Researcher: The target is a TfoX C-terminal domain-containing protein from bacteria, and the binder is a 75-residue minibinder made of helices. What makes this site difficult?

Modeller: It asks for several kinds of chemistry at once. Part of it is greasy and aromatic, with tryptophans that favor nonpolar neighbors. Around that lie several lysines, which favor negative charge. There are also glycine- and serine-rich loops whose exposed backbone needs polar partners. A binder has to put the right side chain over each patch.

Researcher: Here are the two chains.

Target sequence: MHDELLSLRNLGKTSVQWLHASGIHTAADLRRLGAVSSYRAVKSRGFGASKVLLYAIEGALRDVPWQQLPAPLKEQLNRSLSDERDN

Starting binder sequence: SRAAYDRVARLFAAEGHIPPDDVRSVVNDFATEPDLAEQSTEELVRQYADVMGLDAPGIRSLRRLFRELRRVAAQ

Predicted complex (target, then binder):
Amino acid sequence: MHDELLSLRNLGKTSVQWLHASGIHTAADLRRLGAVSSYRAVKSRGFGASKVLLYAIEGALRDVPWQQLPAPLKEQLNRSLSDERDN
Amino acid sequence: SRAAYDRVARLFAAEGHIPPDDVRSVVNDFATEPDLAEQSTEELVRQYADVMGLDAPGIRSLRRLFRELRRVAAQ
């Protein structure tokens, strides 16, 4: 498994495998979808992702460790998740 | 049981095997997301250790942390 996602900050082997299984393969894919949409795609495939993946992806896109994300940003990400109406 | 979660966070942060901010983030996730209790401890440890890049002592501490969080939730 030699790919762009595994070299990103915060993303380990499990996270990368779930992203690939969800159709997300490159840093460009992650950037296009954003952290919220990418996390939703992983969860909709039935993977048991937790909020740490949401934060890990956002940090990866910003090249920031996930634990350094500002609290207001984490709150905004969670608010966007609760707006899940695409029915 | 919020006080119980806070005590667990303080104990594991003081151990020094997992950075305090990471401990707090794990505890908050467990307290606020019901589906974490449905995953096995080993699944949670693998996922969080993957994201946090923990070494062996950190992984052992993380396993203990999830076990304690599960005990608090079961009360």
């Amino acid at each position: 498994m030699h790919d762009e996602l595994l070299s990103l900050r915060n993303l380990g082997k499990t996270s990368v495998q779930w992203l690939h299984a969800s159709g997300i393969h490159t840093a460009a894919d992650l950037r296009r979808l954003g952290a919220v949409s990418s996390y939703r795609a992983v969860k909709s495939r039935g993977f048991g992702a937790s909020k740490v993946l949401l934060y890990a992806i956002e940090g990866a896109l910003r090249d920031v460790p996930w634990q350094q994300l500002p609290a207001p940003l984490k709150e905004q990400l969670n608010r966007s998740l609760s707006d899940e109406r695409d029915n | 049981s919020r006080a119980a979660y806070d005590r667990v966070a303080r104990l594991f942060a003081a151990e020094g095997h997992i950075p305090p901010d990471d401990v707090r983030s794990v505890v908050n996730d467990f307290a606020t997301e019901p589906d974490l209790a449905e995953q096995s401890t080993e699944e949670l440890v693998r996922q969080y250790a993957d994201v946090m890049g923990l070494d062996a002592p950190g992984i052992r501490s993380l396993r203990r942390l999830f076990r304690e969080l599960r005990r608090v939730a079961a009360q």

Modeller: One caution applies throughout: the structures and the rankings both come from a computational model that scores predicted interfaces, not from measurement.

Researcher: The starting binder is the working design, then. Rank S25I + E33S against it: which is predicted to bind more strongly?

Modeller: The working design, by prediction; the edited version ranks worse. The binder's Ser25, on helix 2, rests on the target's Trp66, and its loop residue Glu33 forms a salt bridge with the target's Lys43. With Ile25 and Ser33, the model finds no dependable placement. Serine has no charge to offer a lysine, which may be part of the cost, but the pair can't be separated. Both edits are dropped.

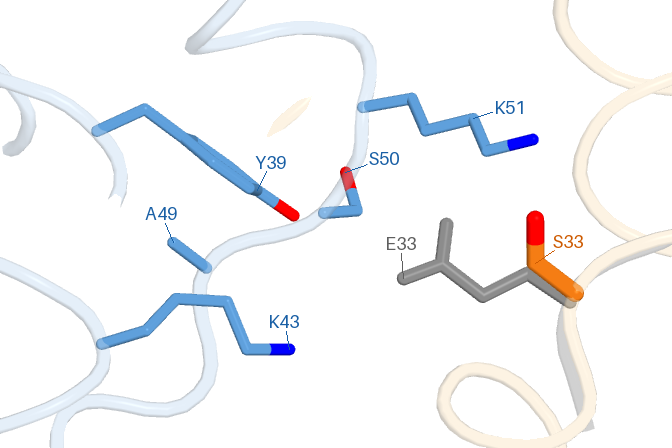
Close-up of E33S laid onto the earlier design's pose, with the old side chain gray, the new one orange, and the target's Tyr39, Lys43, Ala49, Ser50 and Lys51 blue. Dashes in these pictures mark polar contacts in a single prediction; the text follows the consensus of the predictions, so the two can differ.

Researcher: Next is D35N, on helix 3. Is it a stronger or weaker binder than the working design?

Modeller: Neither; it is predicted to be about on par. Asp35 makes only marginal contact with the target's Lys43, and Asn35 makes equally marginal contact with Lys51. With so little resting on the side chain, losing its charge probably matters little here. The binder's Gln47 also picks up packing on the target's Ala49, with no visible benefit. The working design keeps Asp35.

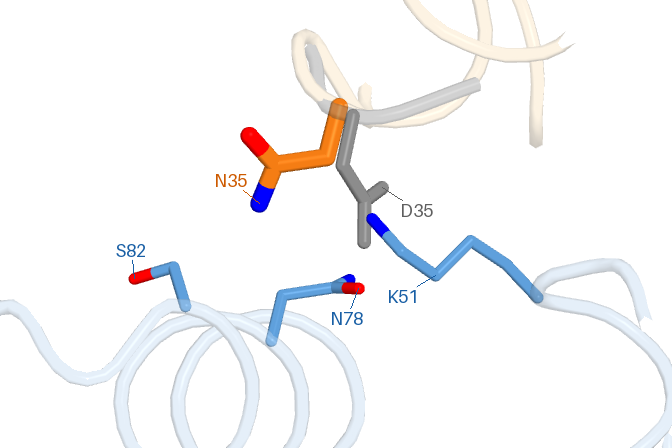
Close-up of D35N, the old binder laid onto the new pose, with the target's Lys51, Asn78 and Ser82.

Researcher: Take D22Y + D50G. Is predicted binding preserved, improved or reduced?

Modeller: Reduced, according to the model. Asp22, on helix 2, lies against the target's Gln67. Asp50, on helix 4, does much more: its side chain hydrogen-bonds to the backbone of the target's Gly12 and Lys13 and to Ser15, and it packs on Gly12 and Thr14. The edited binder has no trustworthy pose. Glycine has no side chain to make those bonds, a likely loss, though Tyr22 may contribute too. Neither edit stays.

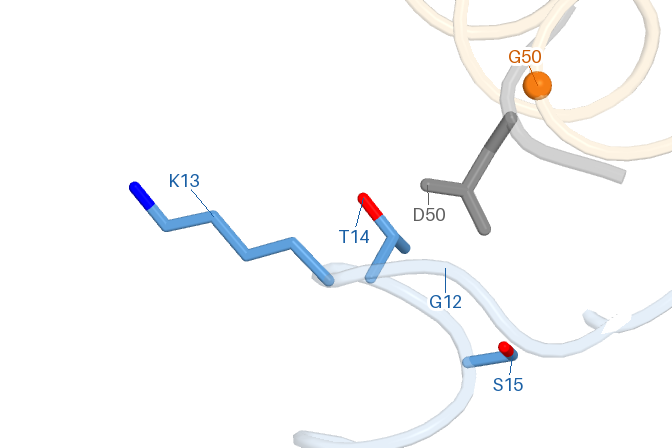
Close-up of D50G beside the target's Gly12, Lys13, Thr14 and Ser15.

Researcher: What about D50T alone? Does it compromise binding relative to the working design?

Modeller: Yes, it is predicted to. This is a single edit, so the drop belongs to position 50. Asp50 has the same bonds to the target's 12–15 loop as before, and the model can't place the threonine version reliably. Threonine is polar but uncharged, so it may be a poorer partner for that loop. Asp50 stays.

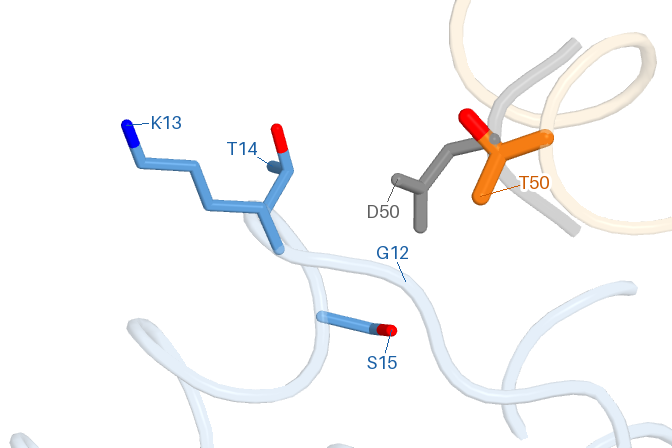
Close-up of D50T, with the target's Gly12, Lys13, Thr14 and Ser15.

Researcher: Now D21T + D29Y, both on helix 2. Is that version worse at binding than the working design?

Modeller: Yes, worse by prediction. Neither aspartate does much in the working design: Asp21 grazes the target's Gln67, and Asp29 lies at the margin of Lys51, Val52 and Tyr55. The edited complex has no settled pose. Such slight contacts don't explain the result. Removing two negative charges near a lysine-bearing surface may play a part, but the edits can't be told apart. Both aspartates remain.

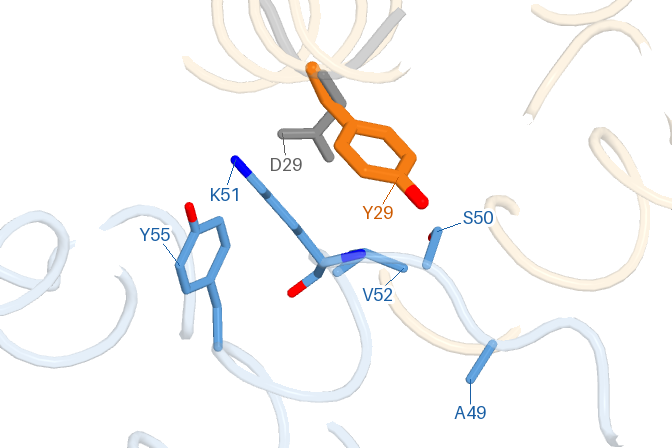
Close-up of D29Y laid onto the earlier design's pose, with the target's Ala49, Ser50, Lys51, Val52 and Tyr55.

Researcher: Rank V51Q + M52N, on helix 4, against the working design. Which should bind more strongly?

Modeller: The working design is predicted to be the stronger. Val51 packs on the target's Val52, Ala56 and Trp66, and Met52 also sits on Trp66. Gln51 and Asn52 leave the model without a firm placement. Putting two polar side chains into a greasy contact is the likely problem, though the share of each is unknown. Val51 and Met52 stay.

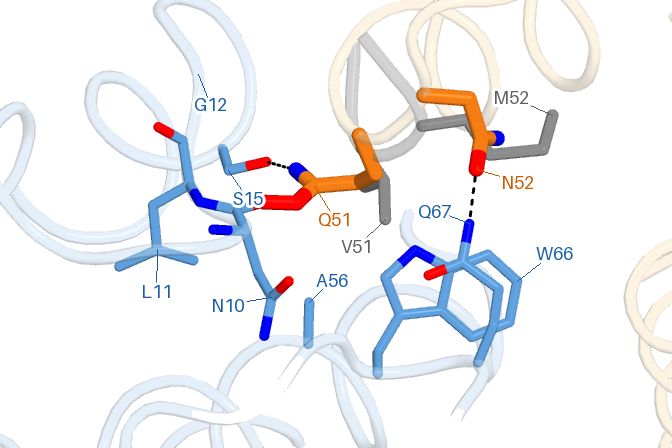
Close-up of V51Q + M52N, with the target's Asn10, Leu11, Gly12, Ser15, Ala56, Trp66 and Gln67.

Researcher: Back to position 22, with D22N alone. Stronger or weaker than the working design?

Modeller: Stronger, the model predicts. Asp22 only packed on the target's Gln67; Asn22 keeps that packing and adds a hydrogen bond to it. An uncharged amide plausibly suits a glutamine better than a carboxylate does. The binder's Gln47 also gains packing on the target's Ala49. D22N joins the working design.

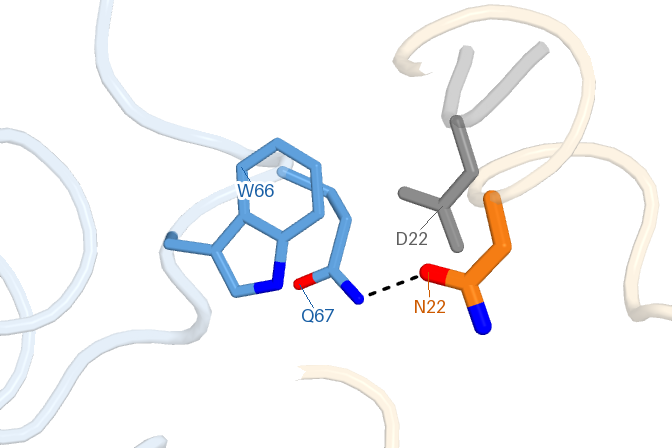
Close-up of D22N, with the target's Trp66 and Gln67.

Researcher: With Asn22 in place, try E33S + D50E. Is binding preserved, improved or reduced?

Modeller: Reduced, and by a large margin in the predictions. In this working design, Glu33 packs on the target's Lys51 and hydrogen-bonds to Tyr55, while Asp50 bonds to the backbone of residues 12 to 15 and to the side chain of Ser15. The edited version has no reliable pose. Glu50 keeps the charge but is longer, so it may fit that loop less well; Ser33 may hurt as well. Both edits are discarded.

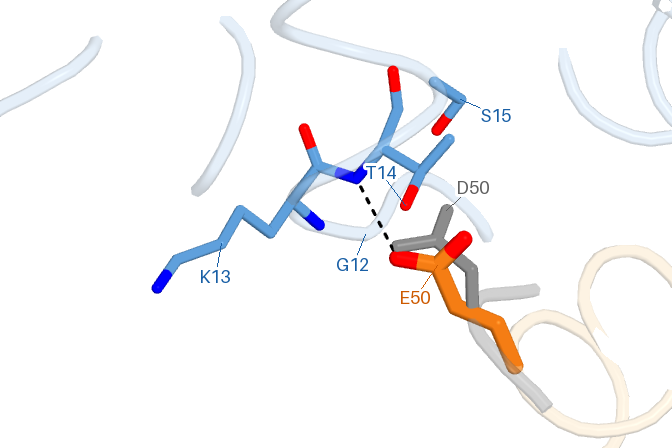
Close-up of D50E, with the target's Gly12, Lys13, Thr14 and Ser15.

Researcher: Does M52L compromise binding relative to the working design?

Modeller: Yes, it is predicted to be worse. Met52 packs on the target's Trp66, and with Leu52 the model no longer settles on a pose. Both side chains are nonpolar, so greasiness alone isn't enough here. Their different shapes may matter, but the contacts don't show how. Met52 stays.

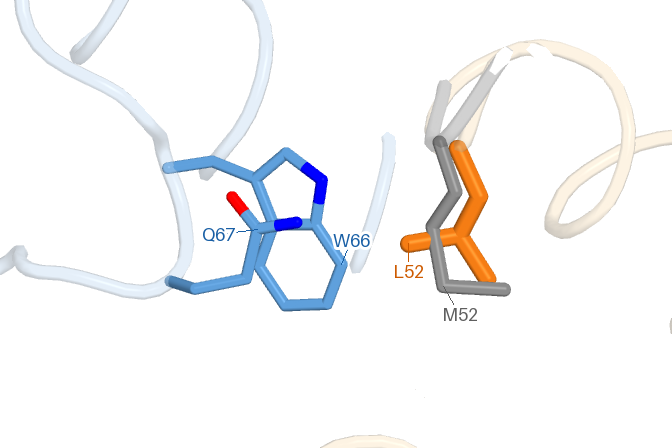
Close-up of M52L, with the target's Trp66 and Gln67.

Researcher: Consider R24Y + Q47K. Is this version worse at binding than the working design?

Modeller: Yes, far worse by prediction. Arg24, on helix 2, has no steady contact with the target. Gln47, on helix 4, packs on the target's Trp18, Ala49 and Ser50 and hydrogen-bonds to Ser50. No dependable pose emerges after the edits. Lys47 brings positive charge to a surface that already has lysines, a plausible penalty, but R24Y can't be cleared. Arg24 and Gln47 stay.

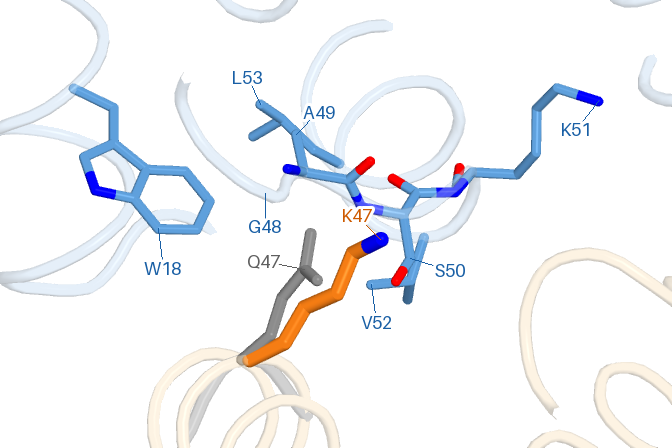
Close-up of Q47K laid onto the earlier design's pose, with the target's Trp18, Gly48, Ala49, Ser50, Lys51, Val52 and Leu53.

Researcher: Rank E33D + S40T, both in loops, against the working design. Which binds more strongly?

Modeller: The edited version, by a large predicted margin. Asp33 forms a salt bridge with the target's Lys51, where Glu33 had packed on it and bonded to Tyr55. Position 40 has no steady contact before or after. Nearby, the binder's Gln39 gains a bond to the backbone of Ala49, and Gln47 trades contacts with Trp18 and Ala49 for ones with Ser15 and Leu53. The new charge pairing may help, but credit can't be divided between the edits. Both are carried forward.

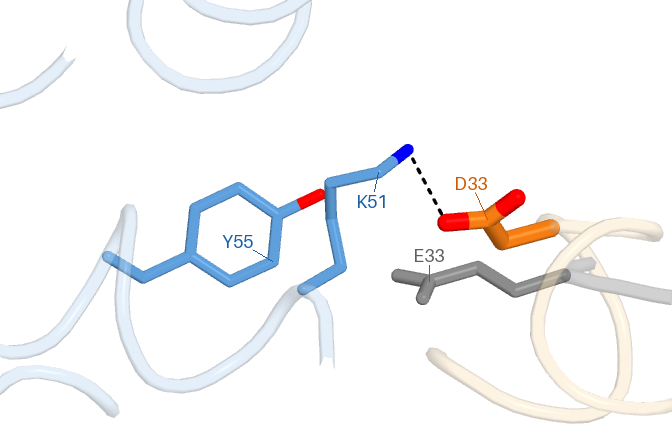
Close-up of E33D, with the target's Lys51 and Tyr55.

Researcher: Now Q47H by itself. Stronger or weaker than the working design?

Modeller: Much weaker, the model predicts. Yet His47 keeps Gln47's hydrogen bonds to the target's Ser15 and to the backbone of Ser50, and even adds packing on Trp18 and Ala49. The binder's Arg46 does lose its packing on Thr14, but the contacts don't account for so large a drop. Gln47 stays.

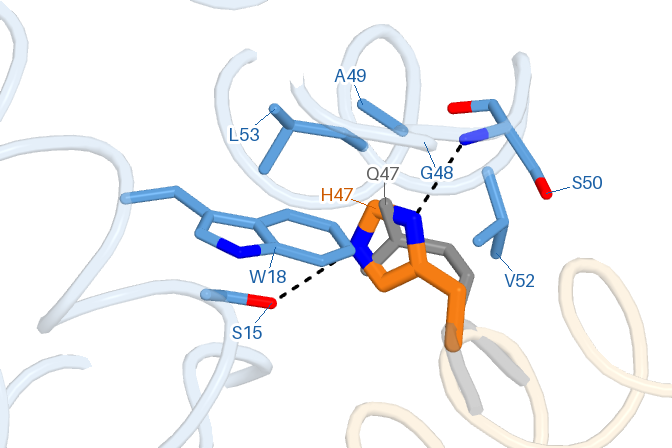
Close-up of Q47H as a single edit, with the target's Ser15, Trp18, Gly48, Ala49, Ser50, Val52 and Leu53.

Researcher: Try D33E + A37P. Is predicted binding preserved, improved or reduced?

Modeller: Reduced, by a wide predicted margin. Glu33 still pairs with the target's Lys51 and regains its bond to Tyr55, so position 33 looks well occupied. Position 37, on helix 3, has no steady contact either way. Elsewhere, the binder's Asp35 loses a salt bridge with Lys51, and Gln39 loses hydrogen bonds to Ala49 and Ser50. Those losses may explain the drop, but not which edit causes it. Asp33 and Ala37 remain.

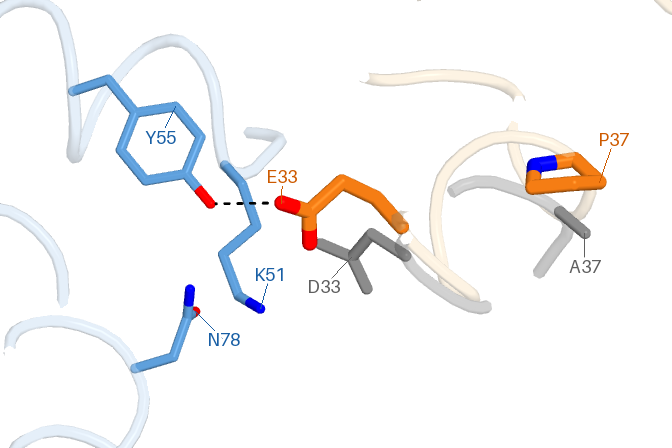
Close-up of D33E + A37P, with the target's Lys51, Tyr55 and Asn78.

Researcher: Does H17V + Q47H compromise binding relative to the working design?

Modeller: Yes, severely, by prediction. Position 17, in a loop, has no steady contact in either version. His47 packs on the target's Trp18, Ala49, Ser50 and Leu53 but loses the bond to Ser15. Farther away, the salt bridges from the binder's Asp33 and Asp35 to Lys51 disappear, which may be costly. Q47H alone already ranks far worse, so H17V's own effect stays unclear. Both edits are dropped.

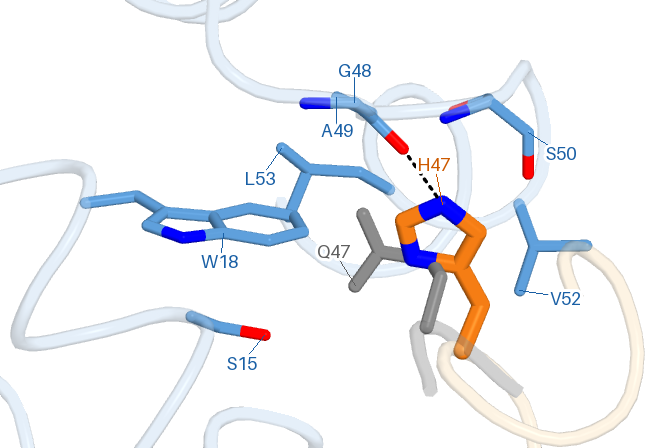
Close-up of Q47H from the H17V + Q47H design, with the target's Ser15, Trp18, Gly48, Ala49, Ser50, Val52 and Leu53.

Researcher: And D29A + Q47H? Is it worse at binding than the working design?

Modeller: Yes, far worse in the predictions. Asp29 now forms a salt bridge with the target's Lys74, which an uncharged alanine can't make. The model finds no firm pose for the pair. Since Q47H is damaging by itself, this says little about D29A. Asp29 and Gln47 stay.

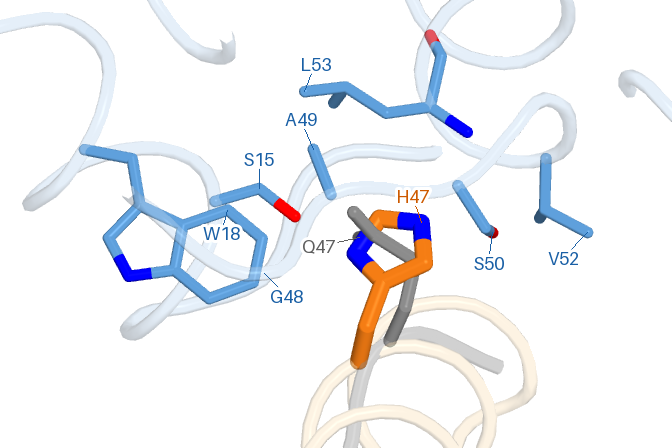
Close-up of Q47H from the D29A + Q47H design, with the target's Ser15, Trp18, Gly48, Ala49, Ser50, Val52 and Leu53.

Researcher: Rank R46D + Q47A, neighbors on helix 4, against the working design. Which is stronger?

Modeller: The edited version is predicted to be stronger. Arg46 packs on the target's Thr14 and Trp18; Asp46 has no steady contact. Ala47 gives up Gln47's hydrogen bonds but packs on Trp18 and Ser50. A small nonpolar side chain may suit the spot beside Trp18. The binder's Asp29, Leu36 and Tyr48 also gain packing, on Tyr55, Lys51 and Ser50 respectively. The two edits share the credit, and both are carried forward.

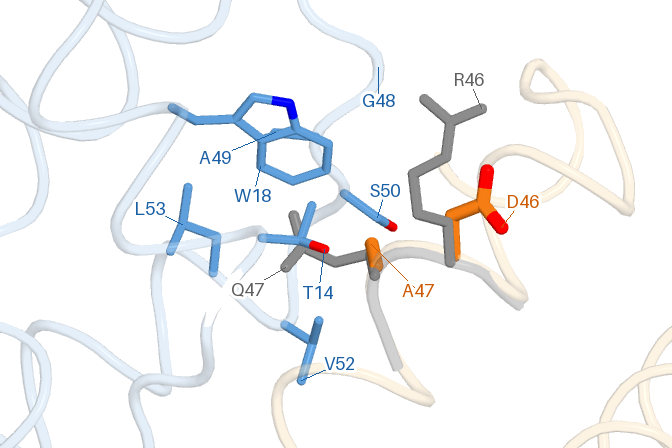
Close-up of R46D + Q47A, with the target's Thr14, Trp18, Gly48, Ala49, Ser50, Val52 and Leu53.

Researcher: Then L44P + V51L, also on helix 4. Stronger or weaker than the working design?

Modeller: Much weaker, by prediction. Leu44 only brushes the target's Ser50, while Val51 packs on Val52, Ala56 and Trp66. The edited binder has no dependable pose. Leucine is bulkier than valine and may crowd that contact, but L44P could equally be responsible. Both edits are rejected.

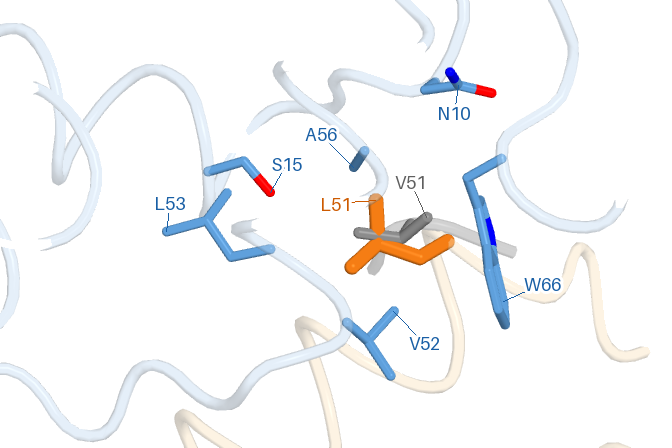
Close-up of V51L, with the target's Asn10, Ser15, Val52, Leu53, Ala56 and Trp66.

Researcher: So which design ends up on top?

Modeller: The one carrying D22N, E33D, S40T, R46D and Q47A, which is predicted to bind far more strongly than the starting binder.

Final binder sequence: SRAAYDRVARLFAAEGHIPPDNVRSVVNDFATDPDLAEQTTEELVDAYADVMGLDAPGIRSLRRLFRELRRVAAQ

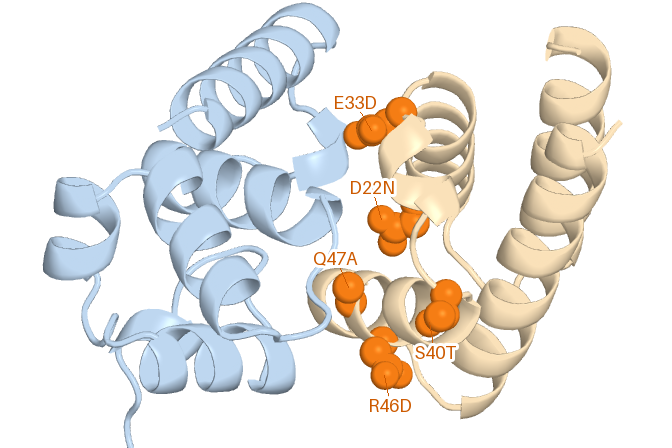
The whole final complex, with the target pale blue, the binder pale orange, and side chains that differ from the start shown as orange spheres.

Researcher: What does this target want from a binder?

Modeller: The predictions favor an aspartate at position 50, facing the target's 12–15 loop. Threonine alone ranks worse there, and glycine and glutamate fail in pairs. Beside it, Val51 and Met52 cover the greasy patch around Trp66. Leucine at 52 ranks worse alone; polar residues at both positions, or leucine at 51 alongside L44P, also do badly.

Researcher: And the rest of the surface?

Modeller: At 22, an uncharged amide is favored over aspartate, opposite Gln67. At 33, keep an acid near Lys51: serine appears only in losing pairs, and aspartate arrives in a winning one, though its edge over glutamate is never isolated. Asp29 and Asp35 also pair with basic residues in the final design, but D35N costs nothing in the starting binder, so that lesson is tentative. At 47, small alanine looks suitable, with credit shared with R46D. Avoid histidine there, and probably lysine, since its one test came with R24Y. Finally, a full set of contacts is no guarantee: His47 keeps nearly all of them and still ranks far worse.